# Engineering an antibody Fv against ArsD

The target was the arsenite efflux transporter metallochaperone ArsD from an unclassified Clostridium.

Target sequence (residues unprefixed): MISVEIFETVTCCSGGLDKELLRVSSAINNLKQEGIAITRHNLSKDPQAFIDNKIINEYIQANGIEDLPITIVNDKIVKLDQYPTLSDFSEWFEITIDASSEESSGEGCSCGCK

Starting Fv (heavy chain H: and light chain L:, each numbered sequentially): VH: QVQLQQSGPGLVKPSQTLSLTCTVAGGSISSSSYWWSWIRQPAGKGLEWIGRIYYSGSTNYNPSLKSRVTISVDTSKNQFSLRLSSVTAEDTAVYYCARDKYVKKANIFWMDVWGKGTTVTVSS VL: AIRMTQSPSSLSASVGDRVTITCQASQDVDVELNWYQQKPGKAPKLLIYVVVFLATGVPSRFSGSGFGTDFTFTISSLQPEDIATYYCQQTFTDLPTFGQGTKLEIK

Predicted complex (target, then binder):
Amino acid sequence: MISVEIFETVTCCSGGLDKELLRVSSAINNLKQEGIAITRHNLSKDPQAFIDNKIINEYIQANGIEDLPITIVNDKIVKLDQYPTLSDFSEWFEITIDASSEESSGEGCSCGCK
Amino acid sequence: QVQLQQSGPGLVKPSQTLSLTCTVAGGSISSSSYWWSWIRQPAGKGLEWIGRIYYSGSTNYNPSLKSRVTISVDTSKNQFSLRLSSVTAEDTAVYYCARDKYVKKANIFWMDVWGKGTTVTVSS
Amino acid sequence: AIRMTQSPSSLSASVGDRVTITCQASQDVDVELNWYQQKPGKAPKLLIYVVVFLATGVPSRFSGSGFGTDFTFTISSLQPEDIATYYCQQTFTDLPTFGQGTKLEIK
């Protein structure tokens, strides 16, 4: 079983929506409906996860949090400062993802804004 | 290794303007990754944030001091400065400058480098 | 302005003790909470940023936790060099505020 974890920072909505965040969230929801689970750790909801994961903790100790979001696949960092694409998900899970399913099923941002 | 070097007079008379300068050594003040803050601490008391400046000239000020405070940046000298007008004895404190690490995409801050402080006494 | 209240205001502990300091915000500050150490006669020094992350060079005996309004700072095994006043700071608003401080002494 392949493990995919996304570590992401506090997201602020001031000034507009992040279209890539919306696309990724929709893609993850679609994958969940296909029985594929991707773990997300949001700094605002789960800061302890960033300490508990040895790989992320060591990375942040050396580099700070500026490269979030960070994606780990099977205990290796594979994405820095960007979210995975549908192509990435297709490759990691060895599946074909229908491009037409990229349409968002959710509404806009739900982050806490200042 | 970045260091903050503070300068300015330690004694100021009431009603005058307090003027302090902080010089950035071992790094550049012109960075999108940092704001530059002033903080003060009266003897035996806690920390009070005064304000901060970005290298572009953008500022945020403590509303309680805003009418009397000007923070400025001179990128050519790698310096930022504090001016506090119409001082009284209540402005007697140790004044610190600090580098305020800024993560723009999360709009969060922490002060990762501090100056050694300048003791300022307001007295006749 | 967001008021930050630390507890206790002062404490004494023995070398090797586990020390816990709390910080309570008057409103939700999410995870925008930092901890600073100030030794007598010195400038403050960053220990922990964003609730949980140790600043460079900070020993692992220091840790933080919490979110929202309730935050905890812990020294797992107190050392003599940890004598200081400790401050929390929120940065959730564009008026950052500090707690009143917790003075830590060795018995």
């Amino acid at each position: 079983m392949i493990s995919v974890e996304i570590f992401e920072t506090v997201t602020c909505c001031s000034g507009g929506l992040d279209k890539e965040l919306l696309r990724v969230s929709s893609a993850i929801n679609n994958l969940k409906q296909e029985g594929i689970a991707i773990t997300r750790h949001n700094l605002s909801k789960d800061p302890q996860a960033f300490i508990d994961n040895k790989i992320i903790n060591e990375y942040i100790q050396a580099n700070g949090i500026e490269d979030l979001p960070i994606t780990i696949v099977n205990d290796k960092i594979v994405k820095l400062d960007q979210y995975p694409t549908l192509s990435d998900f297709s490759e990691w899970f060895e599946i074909t993802i229908d491009a037409s399913s990229e349409e968002s099923s959710g509404e806009g941002c739900s982050c806490g804004c200042k | 290794q970045v260091q903050l070097q503070q300068s300015g007079p330690g004694l100021v008379k009431p009603s005058q303007t307090l003027s302090l300068t902080c010089t950035v050594a071992g790094g550049s003040i012109s960075s999108s990754s940092y704001w530059w803050s002033w903080i003060r601490q009266p003897a035996g008391k806690g920390l009070e944030w005064i304000g901060r400046i970005y290298y572009s000239g953008s500022t945020n000020y403590n509303p309680s001091l805003k009418s009397r405070v000007t923070i400025s940046v001179d990128t050519s000298k790698n310096q930022f400065s504090l001016r506090l007008s119409s001082v009284t004895a209540e402005d007697t404190a140790v004044y610190y400058c600090a580098r305020d690490k800024y993560v723009k995409k999360a709009n969060i801050f922490w002060m990762d480098v501090w100056g050694k402080g300048t003791t300022v006494t307001v007295s006749s | 302005a967001i008021r930050m209240t630390q507890s206790p205001s002062s404490l004494s502990a023995s070398v090797g003790d586990r020390v816990t300091i709390t910080c309570q915000a008057s409103q939700d500050v999410d995870v925008e909470l930092n901890w600073y150490q100030q030794k007598p006669g010195k400038a403050p020094k960053l220990l922990i940023y964003v609730v949980v992350f140790l600043a460079t060079g900070v020993p692992s005996r220091f840790s933080g936790s919490g979110f929202g309004t309730d935050f905890t700072f812990t020294i797992s095994s107190l050392q003599p060099e940890d004598i200081a006043t400790y401050y929390c700071q929120q940065t959730f608003t564009d008026l950052p505020t500090f707690g009143q401080g917790t003075k830590l002494e060795i018995k």

All structures and outcomes described here were predicted by a model, and none was measured in an experiment.

## CDR-L2, CDR-H3 and CDR-L3

Trial 1 introduced L:Y49F + L:V52T + L:L54M. Framework residue L:Y49 had grazed I60, G64 and I65, while in CDR-L2, L:V52 had rested against P47 and I51 and L:L54 had brushed Q61. The variant scored far below the starting design, which remained the incumbent. The model could not place it reliably on the target. A threonine hydroxyl may have suited the nonpolar P47 and I51 poorly, but no single swap could be blamed.

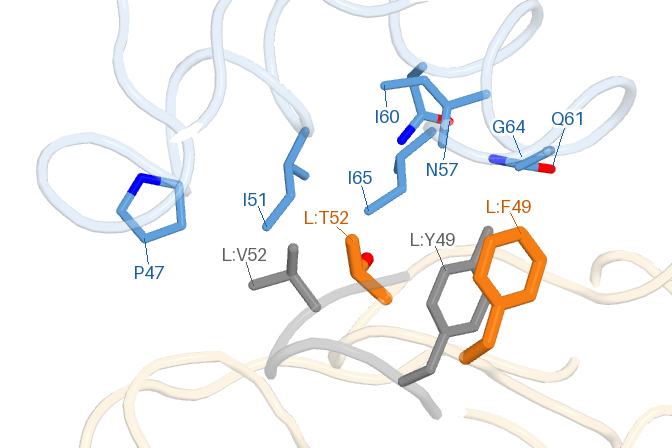
L:Y49F + L:V52T near target P47, I51, I60 and I65, with old side chains in gray, new ones in orange and target residues in blue. Here and below, any dashes link polar atoms that lie close in one sampled model; the discussion ignores those that don't recur across predictions.

Trial 2 made H:A106F + H:N107D in CDR-H3, where the alanine had only just reached T9 and the asparagine K114. The pair was expected to enhance affinity and was carried forward. H:F106 lay against T9, T11, I65 and L68, while H:D107 leaned on K114 and formed a backbone hydrogen bond with it. The ring probably covered a largely nonpolar surface that alanine had left open, and the aspartate may have complemented the lysine's charge.

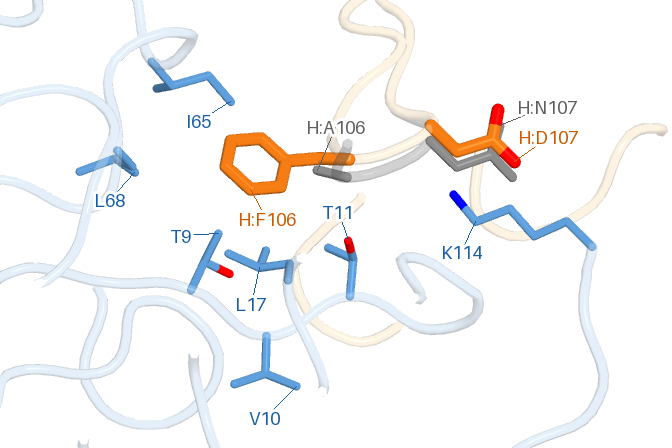
H:A106F + H:N107D with target T9, T11, I65, L68 and K114.

Trial 3 combined H:D107E + L:T91N. The aspartate had been hydrogen-bonded to K114, which L:T91 of CDR-L3 met only lightly. The swaps were predicted to be harmless but offered no gain, so the incumbent stayed. Glutamate kept the K114 contacts, plausibly because a backbone bond depends little on side-chain length. Elsewhere, L:F67 gained contact with P47 and H:F106 lost T11.

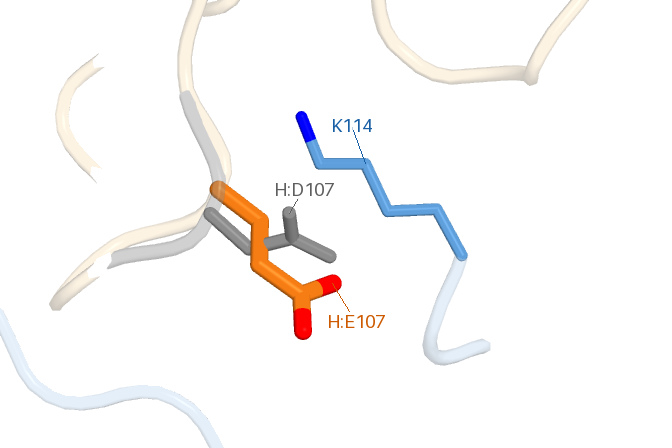
H:D107E beside target K114.

Trial 4 replaced two aromatic residues through L:F53V + L:F92Q. In CDR-L2, L:F53 had nestled among L43, F50, I51, I60 and I65, whereas L:F92 of CDR-L3 had skimmed K114. The variant greatly underperformed the incumbent in silico and was discarded. No dependable model of the complex emerged. Valine was probably too small to fill the hydrophobic patch, although the glutamine may also have contributed.

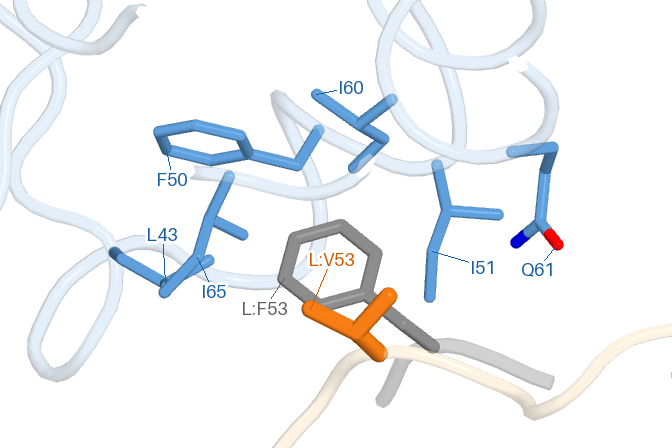
L:F53V among target L43, F50, I51, I60 and I65.

## CDR-H3 beside target I65

Trial 5 tested H:I108M alone, at a position in marginal contact with I65 and K114. This design was predicted to bind better and became the incumbent. Methionine touched the same residues just as faintly, so the contacts did not explain the gain. Its flexible, unbranched side chain may have let the loop settle more comfortably.

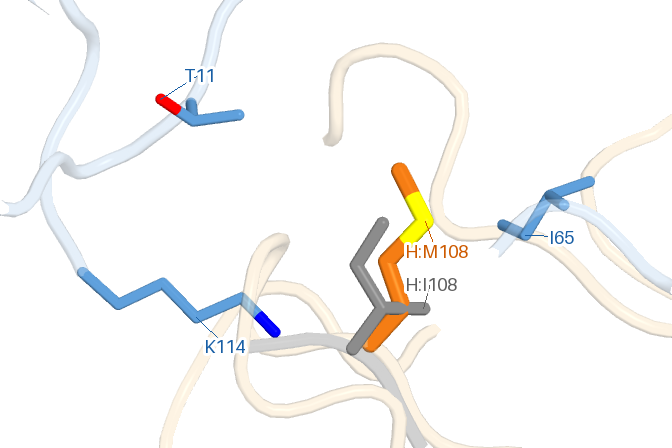
H:I108M near target T11, I65 and K114.

In trial 6, H:F106S removed the ring that had covered T9, T11, I65 and L68. The swap was expected to reduce affinity and was not kept. Serine retained only a glancing contact with I65, and a backbone hydrogen bond between L:L54 and Q61 also disappeared. Because the swap was made alone, it supported the idea that nonpolar bulk was useful here.

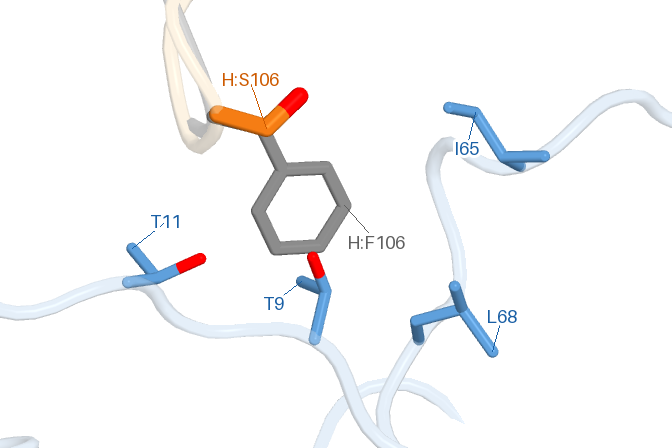
H:F106S facing target T9, T11, I65 and L68.

## The light-chain loops and their CDR-H3 neighbors

Trial 7 enlarged a CDR-L3 ring with L:F92W, where phenylalanine had scarcely reached K114. It scored about level with the incumbent, which was retained. Tryptophan made fuller contact with K114, but the backbone bond from L:L54 to Q61 was lost. The two effects may have offset each other.

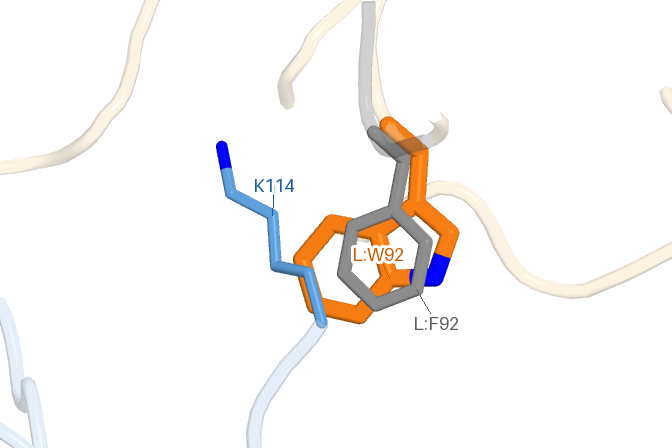
L:F92W next to target K114.

Trial 8 paired H:K105R + L:V31H. The CDR-H3 lysine had hydrogen-bonded to the backbone of E66 and L68 and formed a salt bridge with D81, and the CDR-L1 valine had sat against L43 and S44. The variant was predicted to bind far worse and was dropped. Arginine kept L68 and D81 but lost the E66 bond. Histidine preserved the valine's contacts and added a hydrogen bond to S44, while L:D30 lost its packing against S44 and L:F67 shifted from K45 to S44. Lysine's compact charged tip may have fitted better than arginine's broad one, or histidine may have crowded its neighbors.

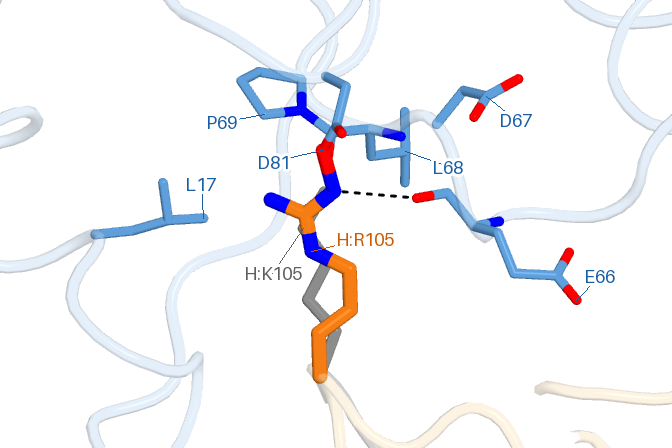
H:K105R with target E66, L68 and D81.

Trial 9 changed three valines with H:V103A + L:V31F + L:V52I. The first had contacted E66, the second L43 and S44, and the third P47 and I51. Predicted to be very harmful, the set was rejected. All three replacements kept those contacts, L:I52 added L43, L:Y49 bonded to the I60 backbone and L:F67 reached S44. However, H:K105 lost its bond to E66, and L:D30 lost both its hydrogen bond and its packing with S44. As in trial 8, a larger residue at L:31 may have disturbed L:D30, though neither trial isolated that effect.

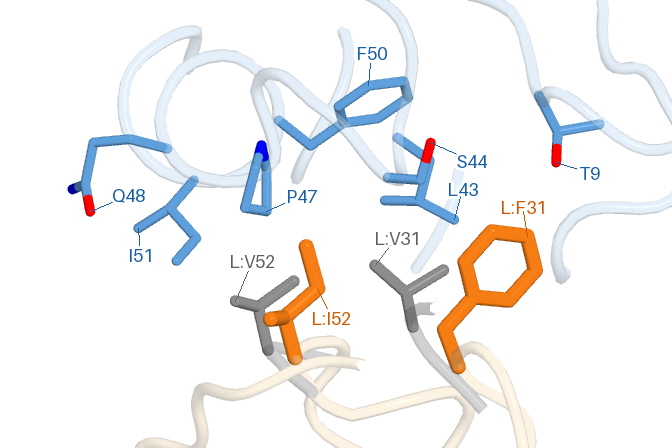
L:V31F + L:V52I near target L43, S44, P47 and I51.

Trial 10 applied H:F106Y + L:L54F + L:F92Y. Beforehand, H:F106 had covered T9, T11, I65 and L68, L:L54 had made a backbone bond to Q61, and L:F92 had brushed K114. The result scored far below the incumbent and was set aside. H:Y106 gained a hydrogen bond to the L68 backbone but gave up T11 and I65, and H:K105 lost its E66 bond. L:F54 kept the Q61 bond, and L:Y92 settled against K114. Accommodating the hydroxyl at H:106 may have pulled the ring out of place, but the light-chain swaps could not be ruled out.

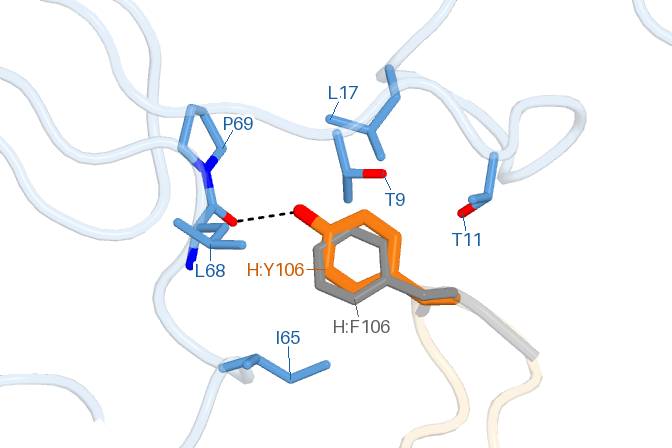
H:F106Y among target T9, T11, I65 and L68.

## Around the target's terminal lysine

Trial 11 made L:T93I at a CDR-L3 position that had no lasting contact with the target. Predicted affinity was essentially unchanged, and the incumbent stood. Isoleucine merely grazed K114, so it probably buried little of its added nonpolar surface.

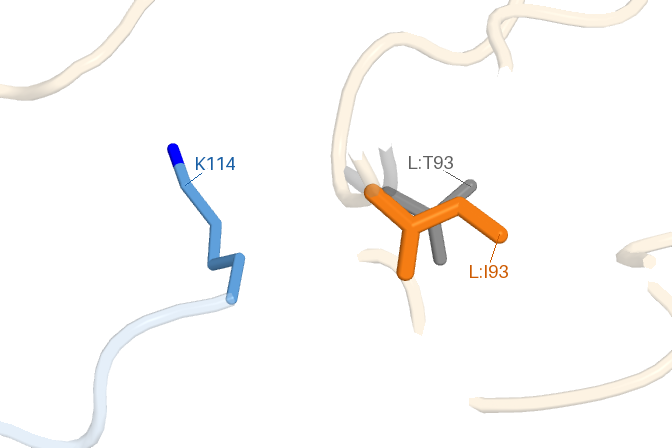
L:T93I near target K114.

Trial 12 brought together H:N60D + L:V51A + L:F92W. H:N60 of CDR-H2 had made no consistent target contact, while L:V51 and L:F92 had lightly touched P47 and K114, respectively. The combination outperformed the incumbent in silico and replaced it. Tryptophan lay against K114, and neither H:D60 nor L:A51 engaged the target steadily. A broad aromatic ring suits lysine, yet L:F92W alone had been neutral. The gain therefore seemed to need at least one of the other swaps, for reasons the contacts did not reveal.

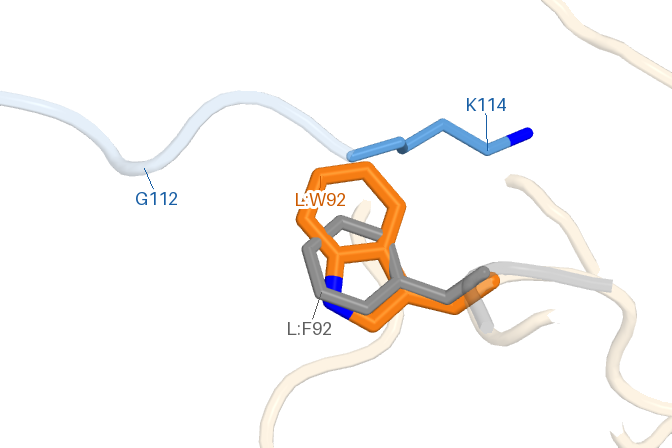
L:F92W with target G112 and K114.

In trial 13, H:D107S removed an aspartate that by then held K114 through packing, a backbone hydrogen bond and a salt bridge. The swap was predicted to be harmless, with no advantage, and was not adopted. Serine lost only the salt bridge, suggesting that this charge pair added little.

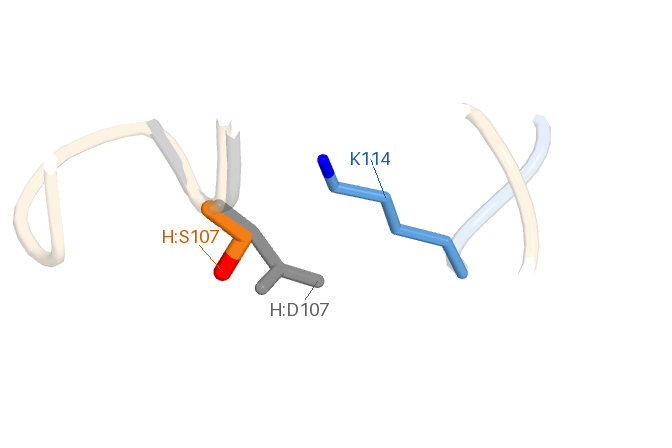
H:D107S beside target K114.

## The nonpolar surfaces around target I65 and I51

Trial 14 altered three consecutive residues with H:F106S + H:D107G + H:M108I. The ring had spanned T9, T11, I65 and L68, the aspartate had held K114, and the methionine had skimmed I65 and K114. These swaps were expected to reduce affinity sharply, so the incumbent remained. Serine only brushed K114, glycine kept just the backbone bond, and isoleucine grazed I65, which H:V103 now contacted. The loss agreed with trials 5 and 6, and glycine may have loosened the loop further.

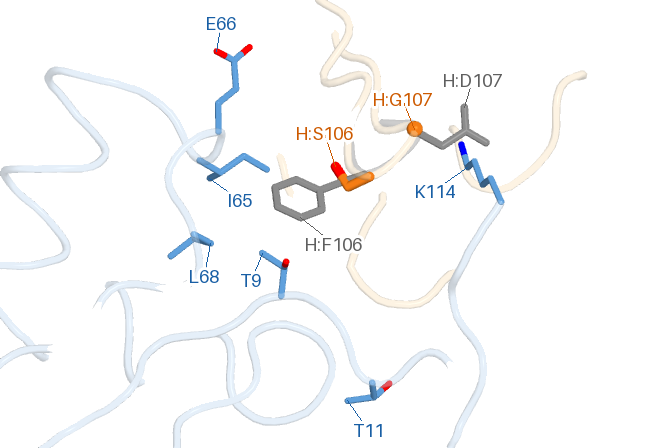
H:F106S + H:D107G with target T9, T11, I65, L68 and K114.

Trial 15 trimmed two hydrophobic side chains through H:F106L + L:V52A. Phenylalanine had lain across T9, T11, I65 and L68, and valine against P47 and I51. The variant was predicted to bind much worse and was not retained. Leucine reached only T9 and I65, and alanine only I51. Hydrophobic character without sufficient size was apparently inadequate at one or both sites.

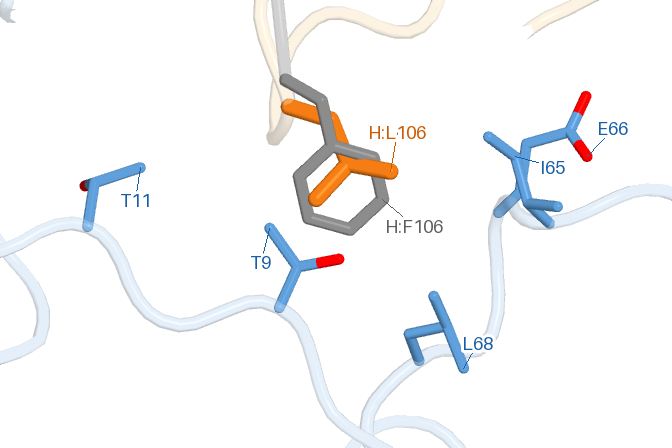
H:F106L facing target T9, T11, I65 and L68.

## The interface as a whole

The best design came from trial 12 and was predicted to bind far better than the start, with a confidently modelled interface. It carried H:N60D + H:A106F + H:N107D + H:I108M + L:V51A + L:F92W.

Final sequence: VH: QVQLQQSGPGLVKPSQTLSLTCTVAGGSISSSSYWWSWIRQPAGKGLEWIGRIYYSGSTDYNPSLKSRVTISVDTSKNQFSLRLSSVTAEDTAVYYCARDKYVKKFDMFWMDVWGKGTTVTVSS VL: AIRMTQSPSSLSASVGDRVTITCQASQDVDVELNWYQQKPGKAPKLLIYVAVFLATGVPSRFSGSGFGTDFTFTISSLQPEDIATYYCQQTWTDLPTFGQGTKLEIK

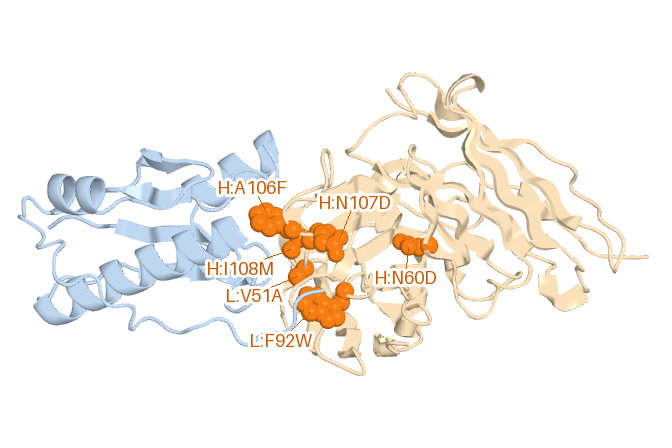
The whole final complex, with the target in pale blue, the binder in pale orange and side chains that differ from the start as orange spheres.

The predictions favored two phenylalanines at the core of the interface: L:F53 among L43, F50, I51, I60 and I65, and H:F106 across T9, T11, I65 and L68. Valines at L:31 and L:52 and the untested H:W110 extended this nonpolar surface, and methionine was preferred to isoleucine at H:108.

Around that core, the favored designs kept lysine at H:105 for D81 and the backbone of E66 and L68, H:K101 opposite E66, and L:D30 bonded to S44. Target K114 was met by L:E32, L:W92 and H:D107, with glutamate or serine tolerated at H:107.

The clearest swap to avoid was serine at H:106. On the less direct evidence of combined swaps, the predictions also disfavored leucine or tyrosine there, a small residue at L:53, bulky rings at L:31, arginine at H:105 and replacement of L:V52. Added contacts did not rescue the variants that lost the hydrogen bond from H:K105 to the E66 backbone.